Researcher: The target is the bacterial Cupin 2 conserved barrel domain protein: MEIPVGNLLRIASDTTDREHIHSLLVNDALRIEQIVSYGHPSPAGFWYDQPDPEWVMLVQGSATLAFDGEGAVNLKAGDYLLIPAHRRHRVESVSADALWLAVHFRQPKVTF

The starting antibody Fv, numbered sequentially along each chain, is: VH: EVQLVQSGAEVKKPGESLKISCKGSGYTDPRSRNHWVRQAPGQRLEWMGSIHPYYGNTAYNQKFKDRFVFSLDTSVSTAYLQISSLKAEDTAVYYCARDHDRYFPYWGQGTTVTVSS VL: DIQMTQSPSSVSASVGDRVTITCSASQGFYGLYNWYQQKPGKAPKLLIYHASRLQSGVPSRFSGSGSGTDFTLTISSLQPEDFATYYCQYVIDDIATFGGGTKLEIK

Predicted starting complex, target first:
């Protein structure tokens, strides 16, 4: 029985005209993703509003995240943060070489 | 509520062109893509490709890269599929779909295209 | 290039039966599995997303399981409205592939 080994730093896509997102693991509890930005920020006026919390780390490059009503956070390689469920956010800027590790996870007993 | 409404059925002759529209409403996910899916009579679903409504970039199934063009008019929230040089094998139902996080919860009603001489 | 194998291609079953449909992808990294139901003349309807998550409004007799390259859709007690064609779908990044379909017919 072989245990498959991946490498987060391996970038499988060969185009730079868009952001690429690859699922590394998915189950009932969580989803782990590699994100390769190629310098593509969120469109003006767009805000993400996600049902699950997201722990995200900028593995490589630089970025600025904006949070609705709270200004911006500058990130450098190695920085991480937790984005709560439904916390509106956007990518204000991102470097061409930016690579992210994201973990979306589900909370038990979310609603009543 | 997210809704996708497609243009009506088309009957065409070989060599002609057509443009199918898919008007959407109710989206809030900026990563959502518009997808086109073909189903020939009695056949399986075939993913044709997608277009990102914000970045404008396309992804085509290799089978559909030559005569099939995806486009957008964001001012009216409408995606288009243009098919040129129609052939009899283009006879099918063409669905638009909109993803959410790489699954397709939203589908148009389908546009039936008949290409016959 | 992702190859999808869905089996069986058809199944005859009775109301109340348990039905299992399987799908395999040629590659298990980077992708997500989804399941759809399609009735004649209608658009596909999402049942299960991200392998095992039940779409809102879908009856709990539908369930999905699996990871990696192999995924299963199960209908625990077949109802008359479940006679349809079922498709798996595998998505990597912005590329999708549908399985060949499984036609579920009343015995």
């Amino acid at each position: 029985m072989e245990i498959p080994v991946g490498n987060l730093l391996r970038i499988a896509s060969d185009t730079t005209d868009r952001e690429h997102i690859h699922s590394l693991l998915v189950n009932d509890a969580l989803r782990i993703e590699q994100i390769v930005s190629y310098g593509h920020p969120s469109p003006a006026g767009f805000w993400y509003d996600q049902p699950d919390p997201e722990w995200v780390m900028l593995v490589q490059g630089s970025a600025t995240l904006a949070f609705d009503g709270e200004g911006a956070v500058n990130l450098k390689a190695g920085d991480y943060l937790l984005i709560p469920a439904h916390r509106r956010h956007r990518v204000e800027s991102v470097s061409a070489d930016a690579l992210w590790l994201a973990v979306h996870f589900r909370q038990p007993k979310v609603t009543f | 509520e997210v809704q996708l409404v497609q243009s009506g059925a088309e009957v065409k002759k070989p060599g002609e062109s057509l443009k199918i529209s898919c008007k959407g409403s109710g989206y809030t996910d900026p990563r959502s893509r518009n997808h086109w899916v073909r189903q020939a009579p009695g056949q399986r679903l075939e993913w044709m490709g997608s277009i990102h409504p914000y970045y404008g970039n396309t992804a085509y199934n290799q089978k559909f890269k030559d005569r099939f063009v995806f486009s957008l008019d964001t001012s009216v929230s409408t995606a288009y599929l243009q098919i040129s040089s129609l052939k009899a094998e283009d006879t099918a139902v063409y669905y638009c779909a909109r993803d959410h996080d790489r699954y397709f919860p939203y589908w148009g009603q389908g546009t039936t295209v008949t290409v016959s001489s | 290039d992702i190859q999808m194998t869905q089996s069986p291609s058809s199944v005859s079953a009775s109301v109340g039966d348990r039905v299992t449909i399987t799908c395999s992808a040629s590659q298990g990294f980077y992708g997500l599995y989804n399941w759809y139901q399609q009735k004649p003349g209608k658009a596909p309807k999402l049942l299960i997303y991200h392998a095992s998550r039940l779409q809102s409004g879908v009856p709990s007799r539908f369930s999905g399981s699996g990871s990696g390259t192999d995924f299963t859709l199960t209908i625990s007690s077949l109802q008359p409205e479940d006679f349809a064609t079922y498709y798996c779908q595998y998505v990597i990044d912005d590329i999708a592939t549908f399985g060949g379909g499984t036609k579920l017919e009343i015995k």

Modeller: Every structure and effect discussed here is predicted, and none is measured.

Researcher: The first candidate changes light-chain I to R at position 92 and D to E at position 94. Does it retain, exceed or fall short of the starting design's binding?

Modeller: It is predicted to fall far short, so the start remains the incumbent. In CDR-L3, I92 only grazes target H22, while D94 forms a salt bridge with target R18. The candidate cannot be placed reliably. Glutamate keeps the charge, so the long, positive arginine may be the problem, but neither substitution is tested alone.

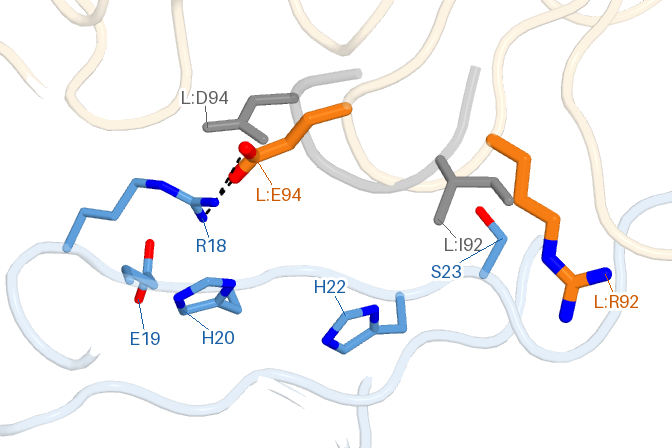
Light-chain I to R at position 92 and D to E at position 94 near target R18 and H22, with old side chains gray, new ones orange and target residues blue. Here and below, any dashes link polar atoms that lie close in one sampled model; only those that persist from model to model count as bonds in the text.

Researcher: What does light-chain Y to Q at position 30 do to target engagement?

Modeller: It probably weakens it, and the incumbent stays. Y30, in CDR-L1, rests against target H22 and L24 and shares a backbone hydrogen bond with target S23. Glutamine yields no dependable pose, perhaps because the aromatic ring helps seat this loop.

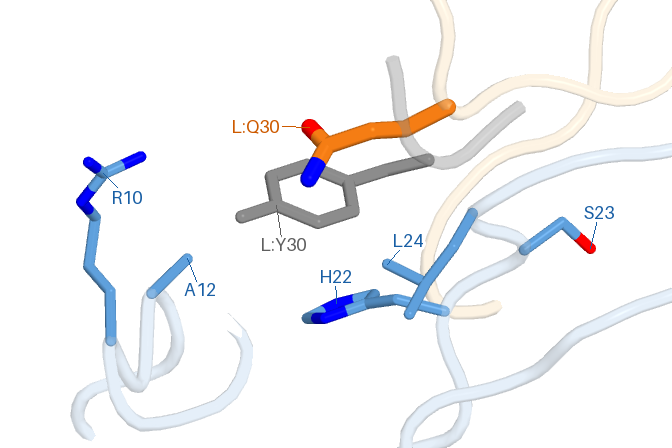
Light-chain Y to Q at position 30, overlaid on the earlier pose beside target H22, S23 and L24.

Researcher: Do heavy-chain R to Y at position 102 and light-chain I to T at position 95 make a weaker binder?

Modeller: Yes, far weaker in the prediction, so neither is kept. R102, in CDR-H3, hydrogen-bonds to target S23 and pairs with target E33, despite the nearby positive target R31. Light-chain I95 has no lasting contact. The new placement is uncertain, but neutral tyrosine cannot form that salt bridge, a plausible cost.

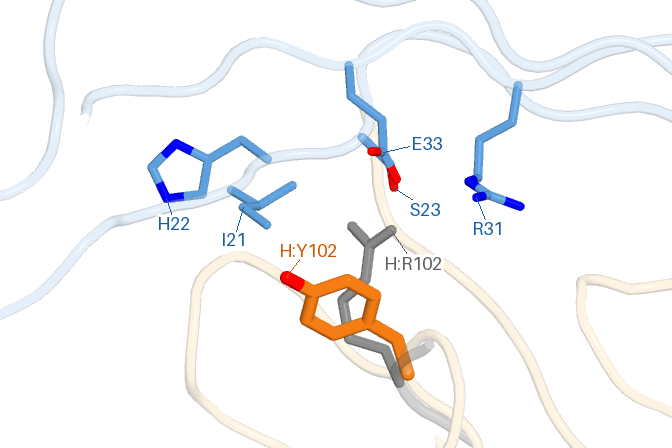
Heavy-chain R to Y at position 102, overlaid on the earlier pose near target S23, R31 and E33.

Researcher: Is the association less stable with heavy-chain Y to F at position 54, plus light-chain F to D at position 29 and H to L at position 50?

Modeller: Yes, it is computed to be much less stable, and the incumbent stands. Heavy-chain Y54 lies against target F46. Light-chain F29 brushes target P4, G6 and S23, and light-chain H50 skims target V26, R31 and R106. With no trustworthy new pose, these contacts do not single out a cause.

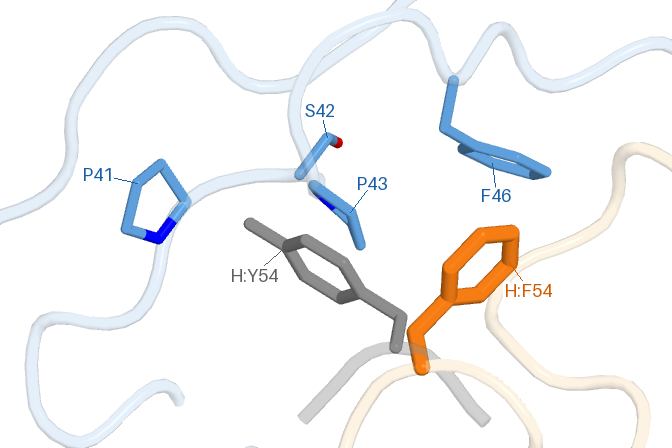
Heavy-chain Y to F at position 54, near target P43 and F46.

Researcher: Take light-chain L to F at position 32 and I to K at position 92. Does binding match, exceed or fall short of the incumbent's?

Modeller: Predicted binding exceeds it, making this the new incumbent. In CDR-L1, L32 touches target S23 and V26, whereas F32 lies against target V26 and R31. Light-chain K92 replaces a glancing contact with a hydrogen bond to the target S23 backbone. An aromatic face suits valine and arginine, and lysine can donate to a carbonyl, so either may help.

The pose also shifts. Heavy-chain Y55 meets target R18, and light-chain F29 bonds backbone to backbone with target V26. Light-chain Y30 leaves target H22 and L24, and its backbone now bonds to the target S23 side chain.

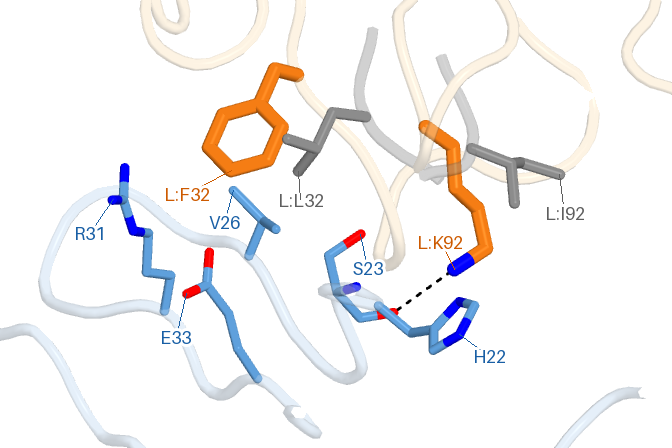
Light-chain L to F at position 32 and I to K at position 92, with target S23, V26 and R31.

Researcher: Predict how engagement responds to light-chain H to N at position 50 and D to S at position 93.

Modeller: It is probably much weaker, so both are dropped. Light-chain H50 is peripheral, but light-chain D93 nestles against target H22, hydrogen-bonding to it and to the target S23 backbone. No clear pose emerges; serine may be too short to replace those bonds.

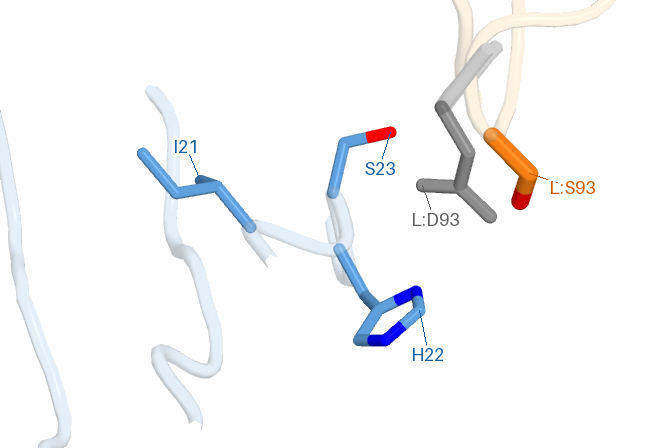
Light-chain D to S at position 93, overlaid on the earlier pose beside target H22 and S23.

Researcher: Does heavy-chain Y to W at position 55 weaken the binder?

Modeller: Yes, modelled binding is weaker, and tyrosine stays. Either ring in CDR-H2 leans on target R18. Tryptophan adds a hydrogen bond to the target D17 backbone, and light-chain K92 gains one to target S23. The contacts do not explain the decline: extra bonds need not improve a design.

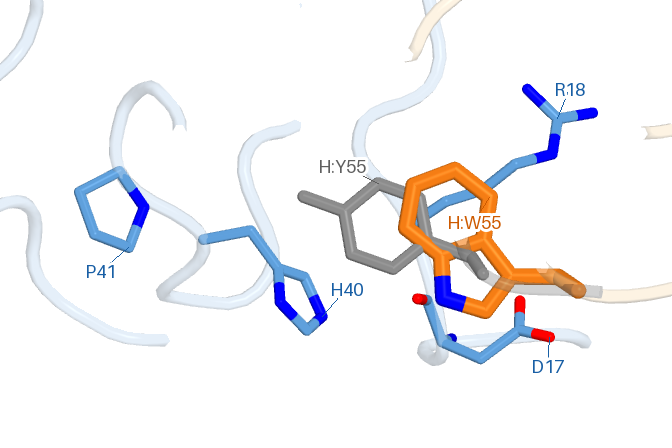
Heavy-chain Y to W at position 55, near target D17, R18 and H40.

Researcher: Do heavy-chain D to Y at position 101 and light-chain Y to F at position 30 destabilize the association?

Modeller: Yes, greatly, in the prediction, so the incumbent holds. D101, in CDR-H3, forms a salt bridge with target R31. Light-chain Y30 reaches target S23 through its backbone, which phenylalanine could also do. The candidate's pose is unresolved, but the lost charge seems the likelier cause.

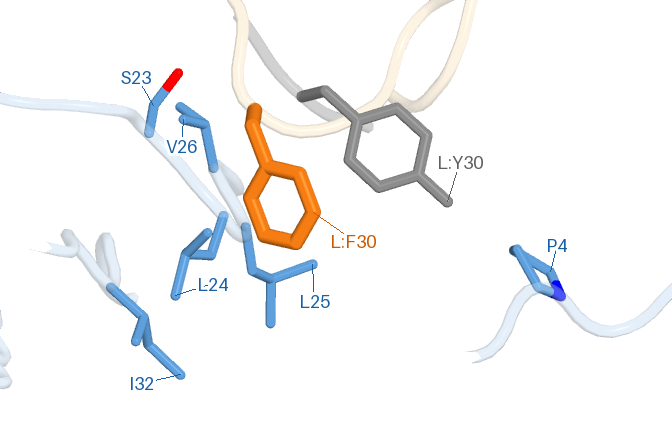
Light-chain Y to F at position 30, overlaid on the earlier pose near target S23, L24 and V26.

Researcher: How does binding compare with the incumbent's after heavy-chain R to L at position 102, with light-chain D to W at position 93 and D to Q at position 94?

Modeller: It is expected to fall far short, and none is kept. These residues normally engage target E33, H22 with S23, and R18, respectively. The candidate has no convincing placement, possibly because neutral replacements sacrifice salt bridges while bulky tryptophan crowds a polar site.

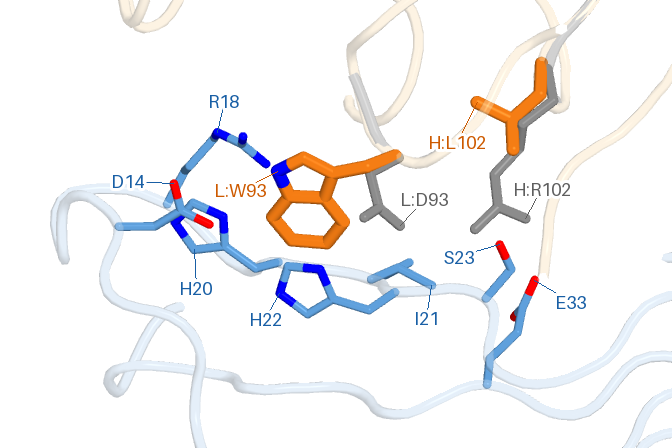
Heavy-chain R to L at position 102 and light-chain D to W at position 93, overlaid on the earlier pose near target H22, S23 and E33.

Researcher: What happens to engagement with heavy-chain T to I at position 28, plus light-chain D to E at position 94 and I to T at position 95?

Modeller: It is predicted to be much stronger, and this becomes the incumbent. Heavy-chain I28 grazes target F46 as threonine does, light-chain E94 keeps the bridge to target R18, and light-chain T95 makes no stable contact. Light-chain K92 gains a hydrogen bond to target S23, but the contacts hardly explain so large a gain. Both light-chain substitutions appear in earlier losing candidates, so a losing combination does not condemn every member.

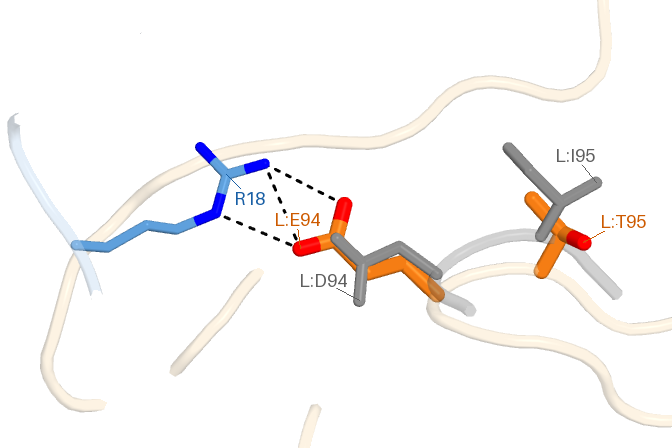
Light-chain D to E at position 94 and I to T at position 95, with target R18.

Researcher: Is the binder weaker with heavy-chain D to Y at position 29, plus light-chain K to I at position 92 and E to D at position 94?

Modeller: Yes, far weaker as modelled, so the incumbent remains. Heavy-chain D29 contacts target F46, and tyrosine extends this to target Y48. Heavy-chain R31 gains contacts with target E19 and I21, and light-chain D94 still pairs with target R18. However, light-chain I92 loses lysine's hydrogen bonds to target S23, which may outweigh the gains.

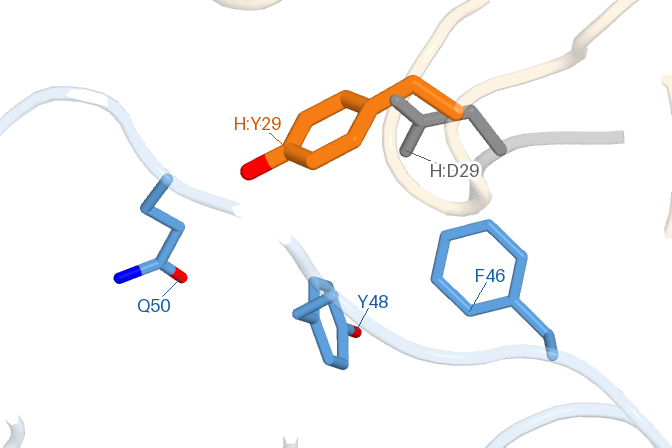
Heavy-chain D to Y at position 29, beside target F46 and Y48.

Researcher: Does heavy-chain H to N at position 52 make the association less stable?

Modeller: No, it is predicted to become more stable, giving a new incumbent. Neither residue at this CDR-H2 position steadily touches the target. Instead, heavy-chain R31 gains a salt bridge to target E19, contact with target I21 and a hydrogen bond to target Y48. The smaller asparagine may let the neighbouring loop settle.

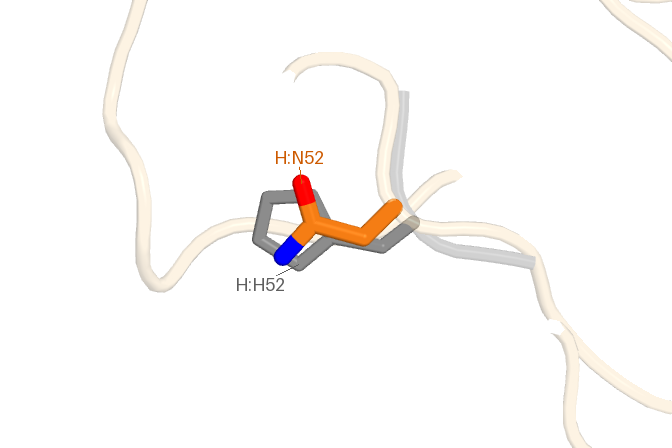
Heavy-chain H to N at position 52, with no target residue near enough to draw.

Researcher: Consider heavy-chain P to S at position 30 and R to P at position 102, with light-chain D to G at position 93. Is the incumbent's binding retained?

Modeller: Computed binding falls far short, so all are discarded. Heavy-chain P30 fits against target P43 and F46, heavy-chain R102 pairs with target E33, and light-chain D93 bonds to target H22 and S23. No reliable pose remains, plausibly because the side chains making those contacts are gone.

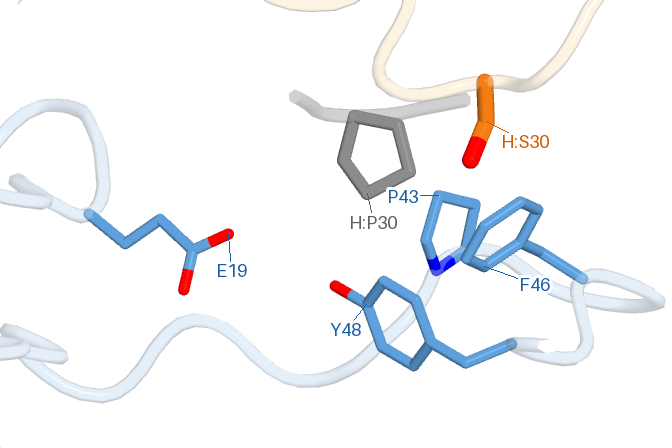
Heavy-chain P to S at position 30, overlaid on the earlier pose near target P43, F46 and Y48.

Researcher: Predict the effect on engagement of heavy-chain N to Y at position 57 and light-chain F to Y at position 29.

Modeller: It is probably weaker, and the incumbent stays. Heavy-chain position 57 still rests on target R18, and light-chain position 29 keeps its backbone bond to target V26. The larger side chains add no contact, and the loss is unexplained.

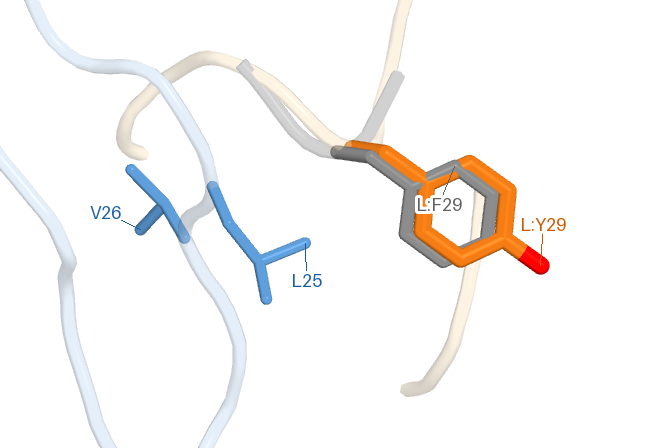
Light-chain F to Y at position 29, beside target L25 and V26.

Researcher: Does binding weaken with heavy-chain Y to K at position 55, plus light-chain R to W at position 53 and D to H at position 93?

Modeller: Yes, it is expected to weaken sharply, and none carries forward. Heavy-chain Y55 lies against target R18, E19 and H40. Light-chain R53 bridges to target D52 and flanks target R106, while light-chain D93 bonds to target H22 and S23. The new pose is uncertain; lysine might repel target R18, and the other substitutions may break polar contacts.

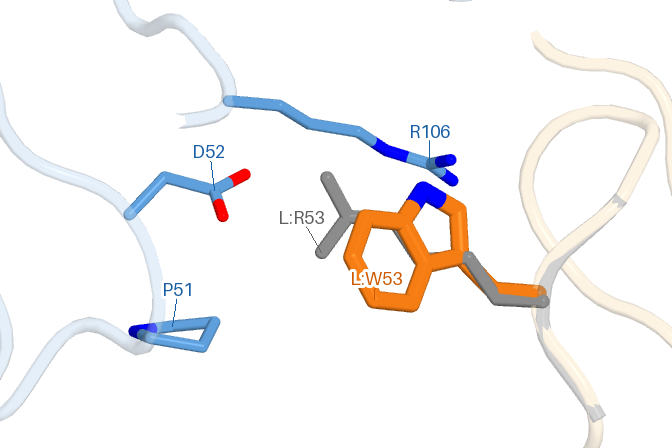
Light-chain R to W at position 53, overlaid on the earlier pose near target D52 and R106.

Researcher: Which design is best overall?

Modeller: The incumbent carrying heavy-chain I28 and N52 with light-chain F32, K92, E94 and T95. It is predicted to be far better than the start, with a confidently modelled interface: VH: EVQLVQSGAEVKKPGESLKISCKGSGYIDPRSRNHWVRQAPGQRLEWMGSINPYYGNTAYNQKFKDRFVFSLDTSVSTAYLQISSLKAEDTAVYYCARDHDRYFPYWGQGTTVTVSS VL: DIQMTQSPSSVSASVGDRVTITCSASQGFYGFYNWYQQKPGKAPKLLIYHASRLQSGVPSRFSGSGSGTDFTLTISSLQPEDFATYYCQYVKDETATFGGGTKLEIK

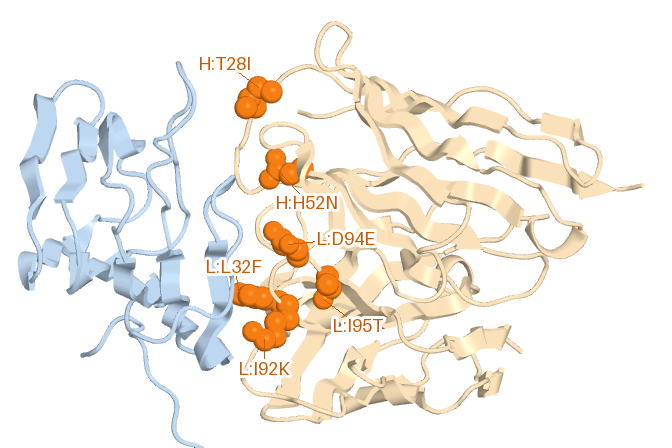
The final complex, with the target pale blue, the binder pale orange and side chains that differ from the start as orange spheres.

Researcher: What does this target want from a binder?

Modeller: The predictions favor complementary charges: acids at heavy-chain 101 and light-chain 94 for target R31 and R18, and arginines at heavy-chain 31, heavy-chain 102 and light-chain 53 for target E19, E33 and D52. Along the target strand bearing H22, S23 and V26, they favor hydrogen bonding from light-chain K92 and D93, backbone bonds from light-chain 29 and 30, and an aromatic light-chain 32. The rings of heavy-chain P30 and Y54 cover the target's P43 and F46 patch, with asparagine preferred over histidine at heavy-chain 52.

They disfavor tryptophan at heavy-chain 55 and, in the starting pose, glutamine at light-chain 30. They also argue against replacing heavy-chain D101, heavy-chain R102 or light-chain D93, although that evidence comes only from combined substitutions.